A leucine in a loop of the target, a cystatin domain-containing protein from Novosphingobium, is the most crowded spot in this interface. Several side chains from the CDR2 loop of the starting nanobody gather around it, while CDR3 reaches toward a tryptophan on a strand. All the structures and binding effects here come from prediction, with no laboratory measurement behind them.

Target: MKAGLAALIAGMLVASPTSAQPLAGGWSAGQTTNPEVREAARFAASQLGHHARLAHIDAASQQVVAGMNYRLTLRLTNRQRWEVTVWRQLDGTMKLNGKQRL

Starting nanobody: QVQLVESGGGPVEAGGSLRLSCAASGRTIRSRPLAWFRQAPGKEREFLSVLNWRSGRASIADSVKGRFTMSRDPAKITVYLQMNGLKPEDTAVYYCAAIKPPPEPYPLNDKDALDWGQGTQVTVSS

Numbering runs sequentially along each chain, without an antibody scheme. Replaced residues belong to the binder, and the residues they touch belong to the target. Each variant is compared with the baseline, the best design so far.

## Variant 1

Q: Ser55 hydrogen-bonds to the Leu90 backbone and touches Asp91, while Arg57 lies against Leu90, Asp91 and Gly92. Is S55I+R57V bad news for binding?

A: Yes, very bad news in the prediction. No reliable pose emerges. Isoleucine cannot make serine's side-chain hydrogen bond, which may contribute.

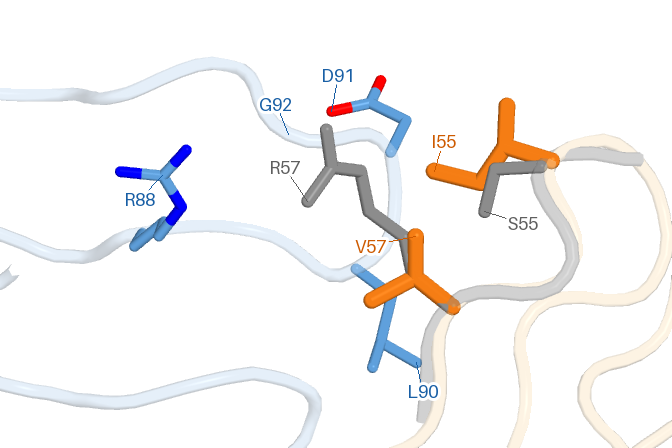
S55I+R57V laid onto the earlier pose near Arg88, Leu90, Asp91 and Gly92, with old side chains gray, new ones orange and target residues blue. Dashes in these pictures mark polar contacts in a single prediction; the discussion ignores those that don't recur across predictions.

## Variant 2

Q: Pro103 and Glu104 only graze Ala66 and Trp87. P103D+E104R: keep or toss?

A: Keep; predicted binding improves, and this becomes the baseline. The new residues just brush Trp87, so the benefit may be indirect. The binder's Pro102 now meets Ala66, Pro105 gains Val65 but loses a backbone hydrogen bond to Asn69, and Arg57 forms a salt bridge with Glu36.

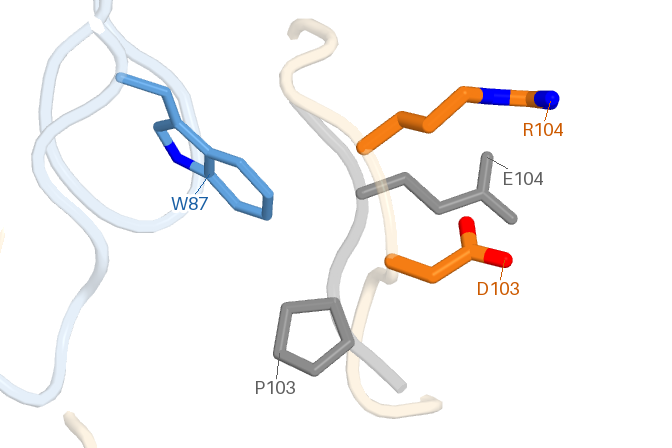
P103D+E104R beside Trp87, with the old binder laid onto the new pose.

## Variant 3

Q: Arg104 skims Trp87, and Pro105 nestles against Val65, Asn69 and Trp87. Does R104W+P105W bind more tightly than the baseline?

A: No, far less tightly in the model, which finds no convincing placement. Two tryptophans may be too bulky where a compact proline fitted.

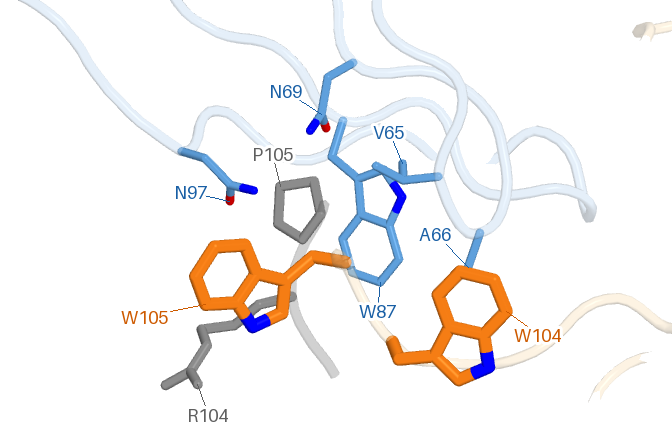
R104W+P105W with Val65, Ala66, Asn69, Trp87 and Asn97.

## Variant 4

Q: Val50 rests on Leu90, and Pro105 on Val65, Asn69 and Trp87. How does V50I+P105S change binding?

A: It sharply erodes predicted binding. Ile50 adds Ala66, and Ser105 hydrogen-bonds to Asn69 and Asn97 but leaves Val65. The binder's Ser59 also loses its hydrogen bond to the Val65 backbone. The new polar contacts apparently cannot replace the original fit.

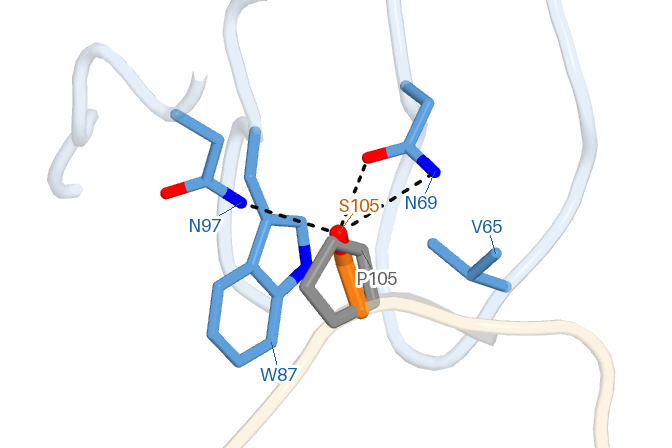
P105S among Val65, Asn69, Trp87 and Asn97.

## Variant 5

Q: Leu51 has only slight contact with Leu90, as does Leu108 with Ala66. Would L51F+L108D strengthen the grip?

A: No, the modelled grip is much weaker, with no dependable pose. Such faint contacts explain little, though these leucines may support the binder's own loops.

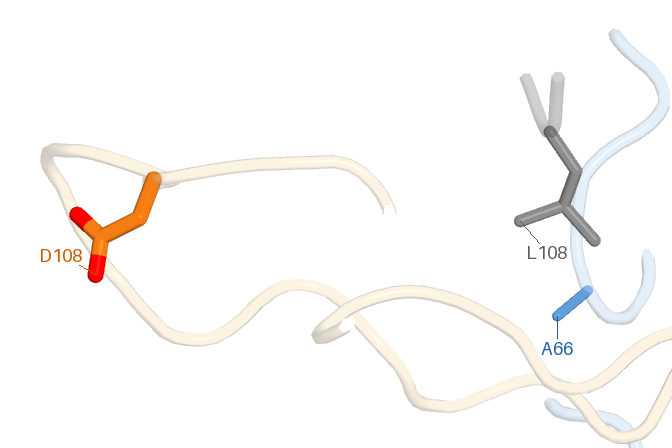
L108D near Ala66, laid onto the earlier pose.

## Variant 6

Q: Asn52 sits against Leu90, and Tyr106 grazes Val65 and Ala66. Does N52S+Y106H make a stronger or weaker binder?

A: Stronger, by prediction, and both replacements join the baseline. Ser52 still meets Leu90, while His106 brushes Val64, Val65 and Ala66. Smaller side chains may fit more easily, but the contacts hardly change and neither replacement can be credited alone.

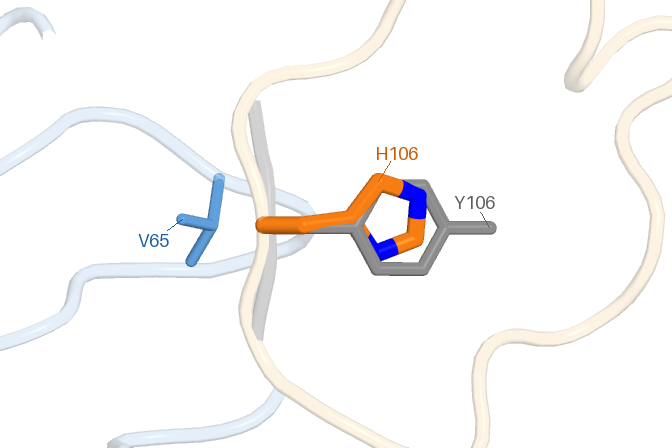
Y106H beside Val65.

## Variant 7

Q: Arg57 now touches Leu90 and Gly92, close to the target's equally positive Arg88. Asn109 has no steady partner. Is R57L+N109T bad news?

A: Neither good nor bad in the prediction, so the baseline stays. Leu57 keeps only Leu90, and Thr109 finds no steady partner either. Relief from charge repulsion may offset the lost contact.

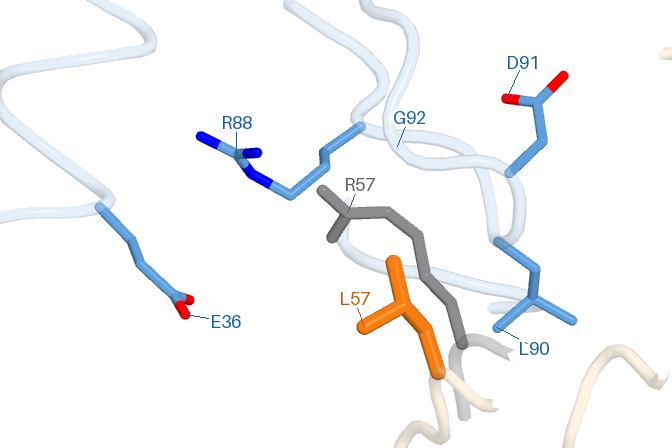
R57L with Glu36, Arg88, Leu90, Asp91 and Gly92.

## Variant 8

Q: Pro102 leans on Ala66, and Pro105 on Val65, Asn69 and Trp87. P102A+P105F: keep or toss?

A: Toss; predicted binding falls steeply, and the pose is uncertain. Removing two prolines may loosen CDR3, and phenylalanine may crowd the site.

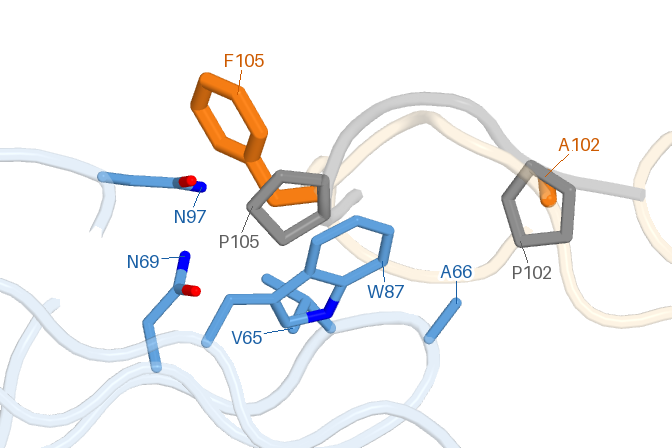
P102A+P105F with Val65, Ala66, Asn69, Trp87 and Asn97.

## Variant 9

Q: Ser55 bonds to the Leu90 backbone, and Leu108 skims Ala66. Does S55G+L108Q bind more tightly?

A: No, it is expected to bind far less tightly, and no trustworthy pose appears. Glycine lacks the bonding hydroxyl and glutamine makes a greasy position polar; either could be responsible.

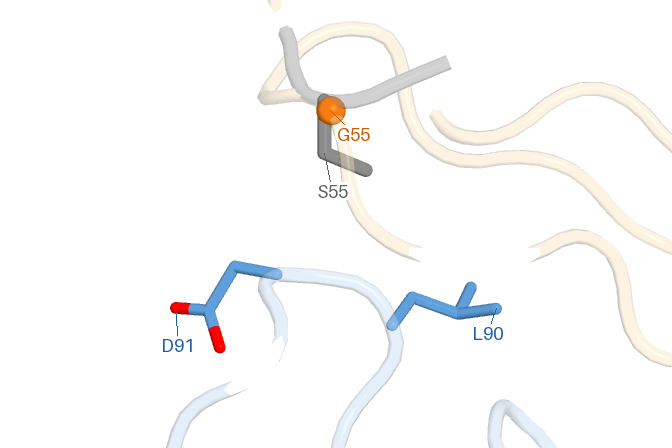
S55G near Leu90 and Asp91, laid onto the earlier pose.

## Variant 10

Q: Val50 now contacts Ala66 and Leu90, and Ser52 also touches Leu90. What does V50W+S52Y do to binding?

A: It badly erodes computed binding, leaving no credible placement. Two large rings probably fill the space that Leu90 needs.

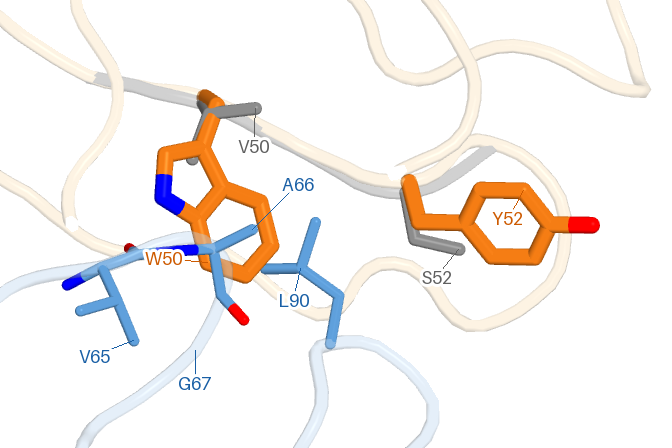
V50W+S52Y laid onto the earlier pose near Val65, Ala66, Gly67 and Leu90.

## Variant 11

Q: Val50 spans Ala66 and Leu90, while Asp103 brushes Trp87. Would V50I+D103Y strengthen the grip?

A: No, the predicted grip weakens greatly. Ile50 keeps only Leu90, and Tyr103 grazes Ala66 and Trp87. The binder gains contacts through Phe47, Pro105 and Leu108, but Arg57 leaves Leu90 and Ser59 loses its bond to Val65 and its packing on Gly67. This suggests that CDR2 has shifted.

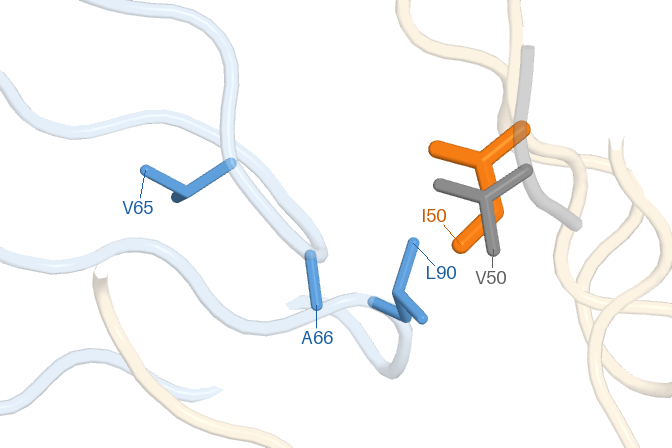
V50I with Val65, Ala66 and Leu90.

## Variant 12

Q: Pro102 rests on Ala66, and Asp103 skims Trp87. Is P102D+D103S a stronger or weaker binder?

A: Weaker, in the model. Both new residues only graze Trp87. Losing proline's nonpolar contact with Ala66 is a plausible cause.

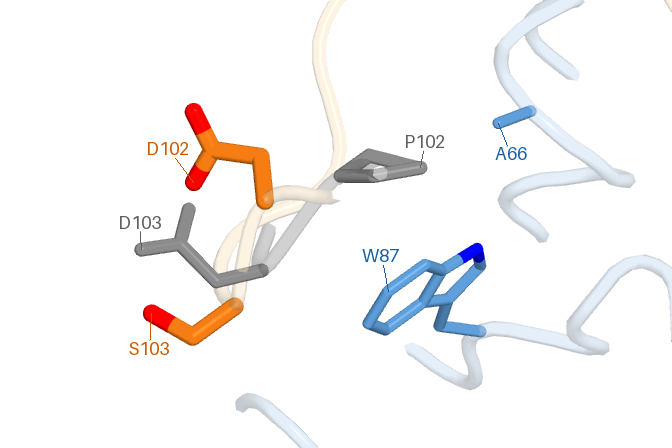
P102D+D103S near Ala66 and Trp87.

## Variant 13

Q: Pro102 meets Ala66, and Pro107 meets Gln63. Is P102F+P107G bad news?

A: Yes, the predicted loss is large. Phe102 keeps Ala66, but Gly107 merely brushes Gln63 and nearby residues. The binder's Phe47 and Leu108 gain contacts, while Ser59 loses its Val65 bond. A floppier CDR3 may seat the binder differently.

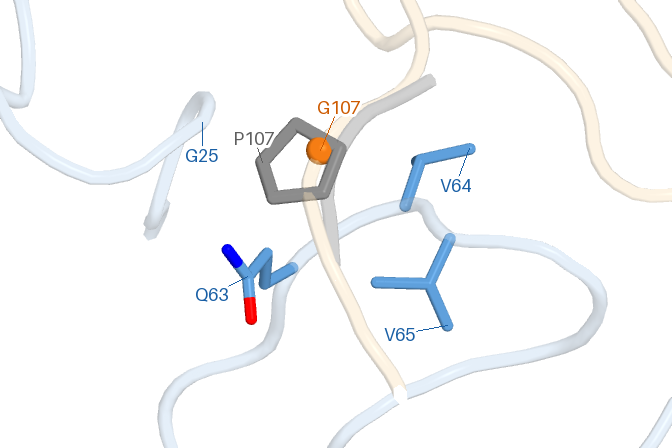
P107G with Gly25, Gln63, Val64 and Val65.

## Variant 14

Q: Ser59 hydrogen-bonds to the backbones of Val65 and Gly67, and Leu108 grazes Ala66. S59L+L108M: keep or toss?

A: Toss; modelled binding is far worse. Met108 settles against Val65 and Ala66, but Leu59 touches Gly67 without either hydrogen bond. The binder's Ser55 also loses its Leu90 bond, and Arg57 leaves Leu90 and Gly92. Ser59 probably helps anchor all of CDR2.

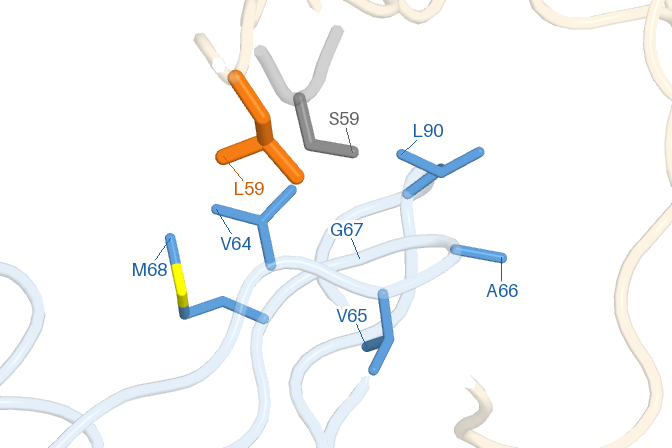
S59L beside Val64 through Met68 and Leu90.

## Variant 15

Q: Val50 touches Ala66 and Leu90, and Arg57 touches Leu90 and Gly92. Does V50F+R57L bind more tightly?

A: No, much less tightly by prediction, with no reliable pose. Leu57 is tolerated in variant 7, so the bulk of Phe50 is the likelier cause.

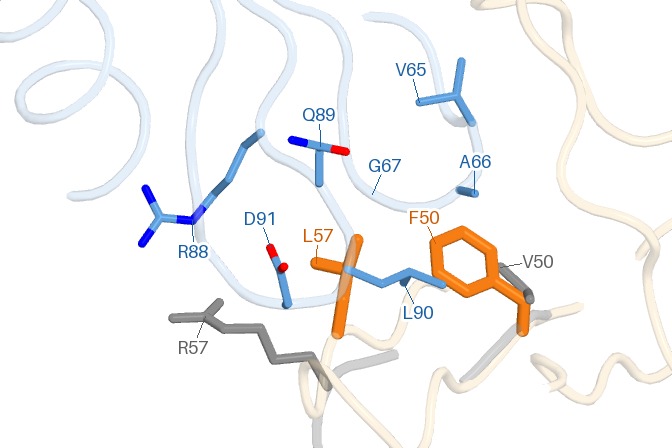
V50F+R57L laid onto the earlier pose near Val65 through Gly67 and Arg88 through Asp91.

## Variant 16

Q: Ser55 bonds to Leu90 and touches Asp91, while Pro102 sits on Ala66. How does S55A+P102R change binding?

A: It erodes predicted binding. Ala55 keeps Asp91 but loses the hydrogen bond, Arg102 only skims Trp87, and the binder's Arg57 leaves Gly92. Each replacement gives up a contact, so both may contribute.

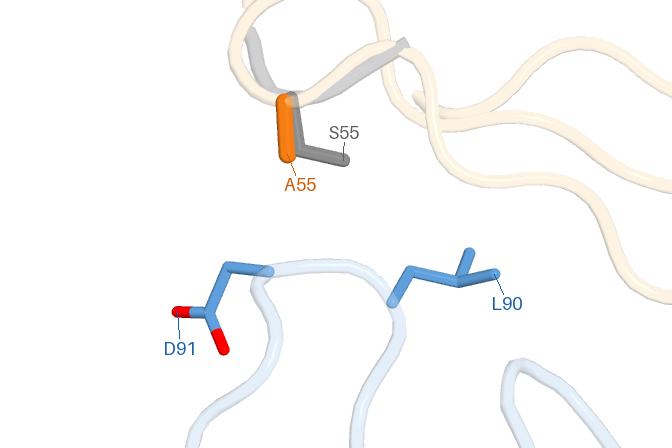
S55A beside Leu90 and Asp91.

## Variant 17

Q: Ser55 holds the Leu90 backbone, and Pro105 lies against Val65, Asn69 and Trp87. Would S55T+P105N strengthen the grip?

A: No, the computed grip is far weaker. Thr55 preserves serine's contacts, which points suspicion at Asn105: it keeps Trp87 and makes a backbone hydrogen bond to Asn69, but leaves Val65. Elsewhere, the binder's Phe47 gains Val64, Pro102 loses Ala66 and Ser59 loses its Val65 bond.

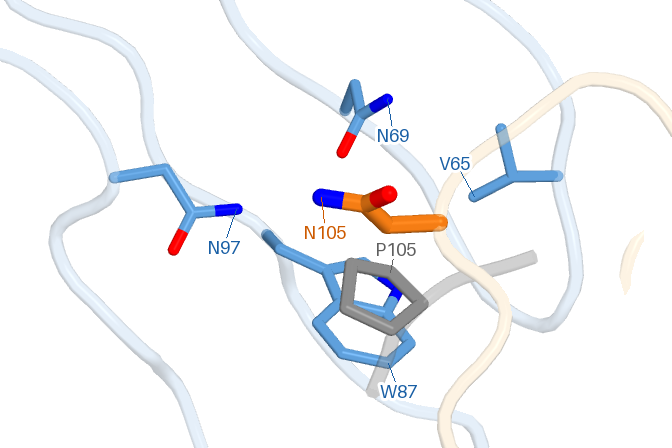
P105N among Val65, Asn69, Trp87 and Asn97.

## Variant 18

Q: Arg57 lies on Leu90 and Gly92, and Ser59 bonds to Val65 and Gly67. Is R57F+S59R a stronger or weaker binder?

A: Much weaker, as predicted. Phe57 hardly reaches Leu90. Arg59 forms a salt bridge with Glu36 and touches Gly67 and Met68, but sits near the positive Arg88. Even with added contacts from the binder's Phe47 and Leu108, this seems a poor trade for serine's two hydrogen bonds.

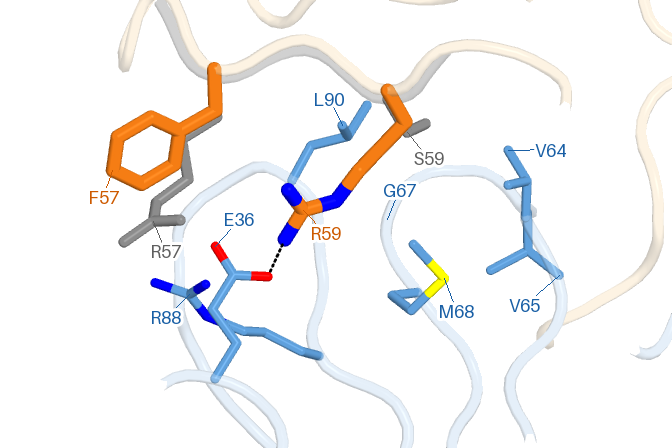
R57F+S59R with Glu36, Val64, Val65, Gly67, Met68, Arg88 and Leu90.

## Variant 19

Q: Arg104 brushes Trp87, and His106 brushes Val64, Val65 and Ala66. Is R104Y+H106N bad news?

A: Yes, predicted binding worsens. Tyr104 still grazes Trp87, Asn106 grazes only Val65, and the binder's Pro107 gains Gly25. These small changes do not explain the decline.

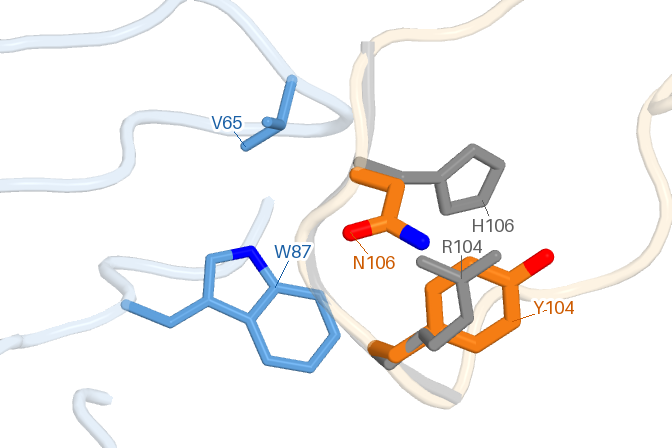
R104Y+H106N near Val65 and Trp87.

## What the target wants

The best design is variant 6, which carries N52S+P103D+E104R+Y106H. It has a confidently modelled interface and is predicted to bind better than the start.

Final nanobody: QVQLVESGGGPVEAGGSLRLSCAASGRTIRSRPLAWFRQAPGKEREFLSVLSWRSGRASIADSVKGRFTMSRDPAKITVYLQMNGLKPEDTAVYYCAAIKPPDRPHPLNDKDALDWGQGTQVTVSS

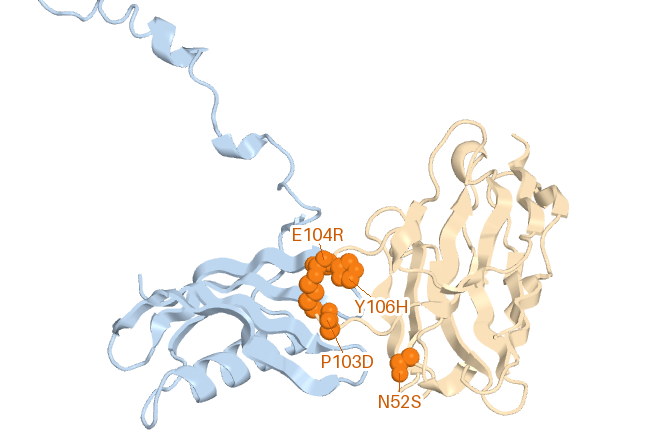
The final complex, with the target pale blue, the binder pale orange and the side chains that differ from the start as orange spheres.

The predictions favor compact side chains around the target's Leu90, including the binder's Pro33, Val50 and Ser52. Position 57 appears to accept arginine or leucine. They also favor serines at 55 and 59, whose hydroxyls reach the target's backbone at Leu90, Val65 and Gly67. In CDR3, they favor Pro102 on Ala66, Pro105 against Val65, Asn69 and Trp87, and Pro107 on Gln63.

Both predicted gains involve lightly touching positions, 103, 104 and 106, although the paired replacements leave individual effects uncertain. With the same caution, the predictions argue against enlarging Val50, replacing the three CDR3 prolines just named, making Leu108 polar, or trading Ser59's hydrogen bonds for extra contacts elsewhere.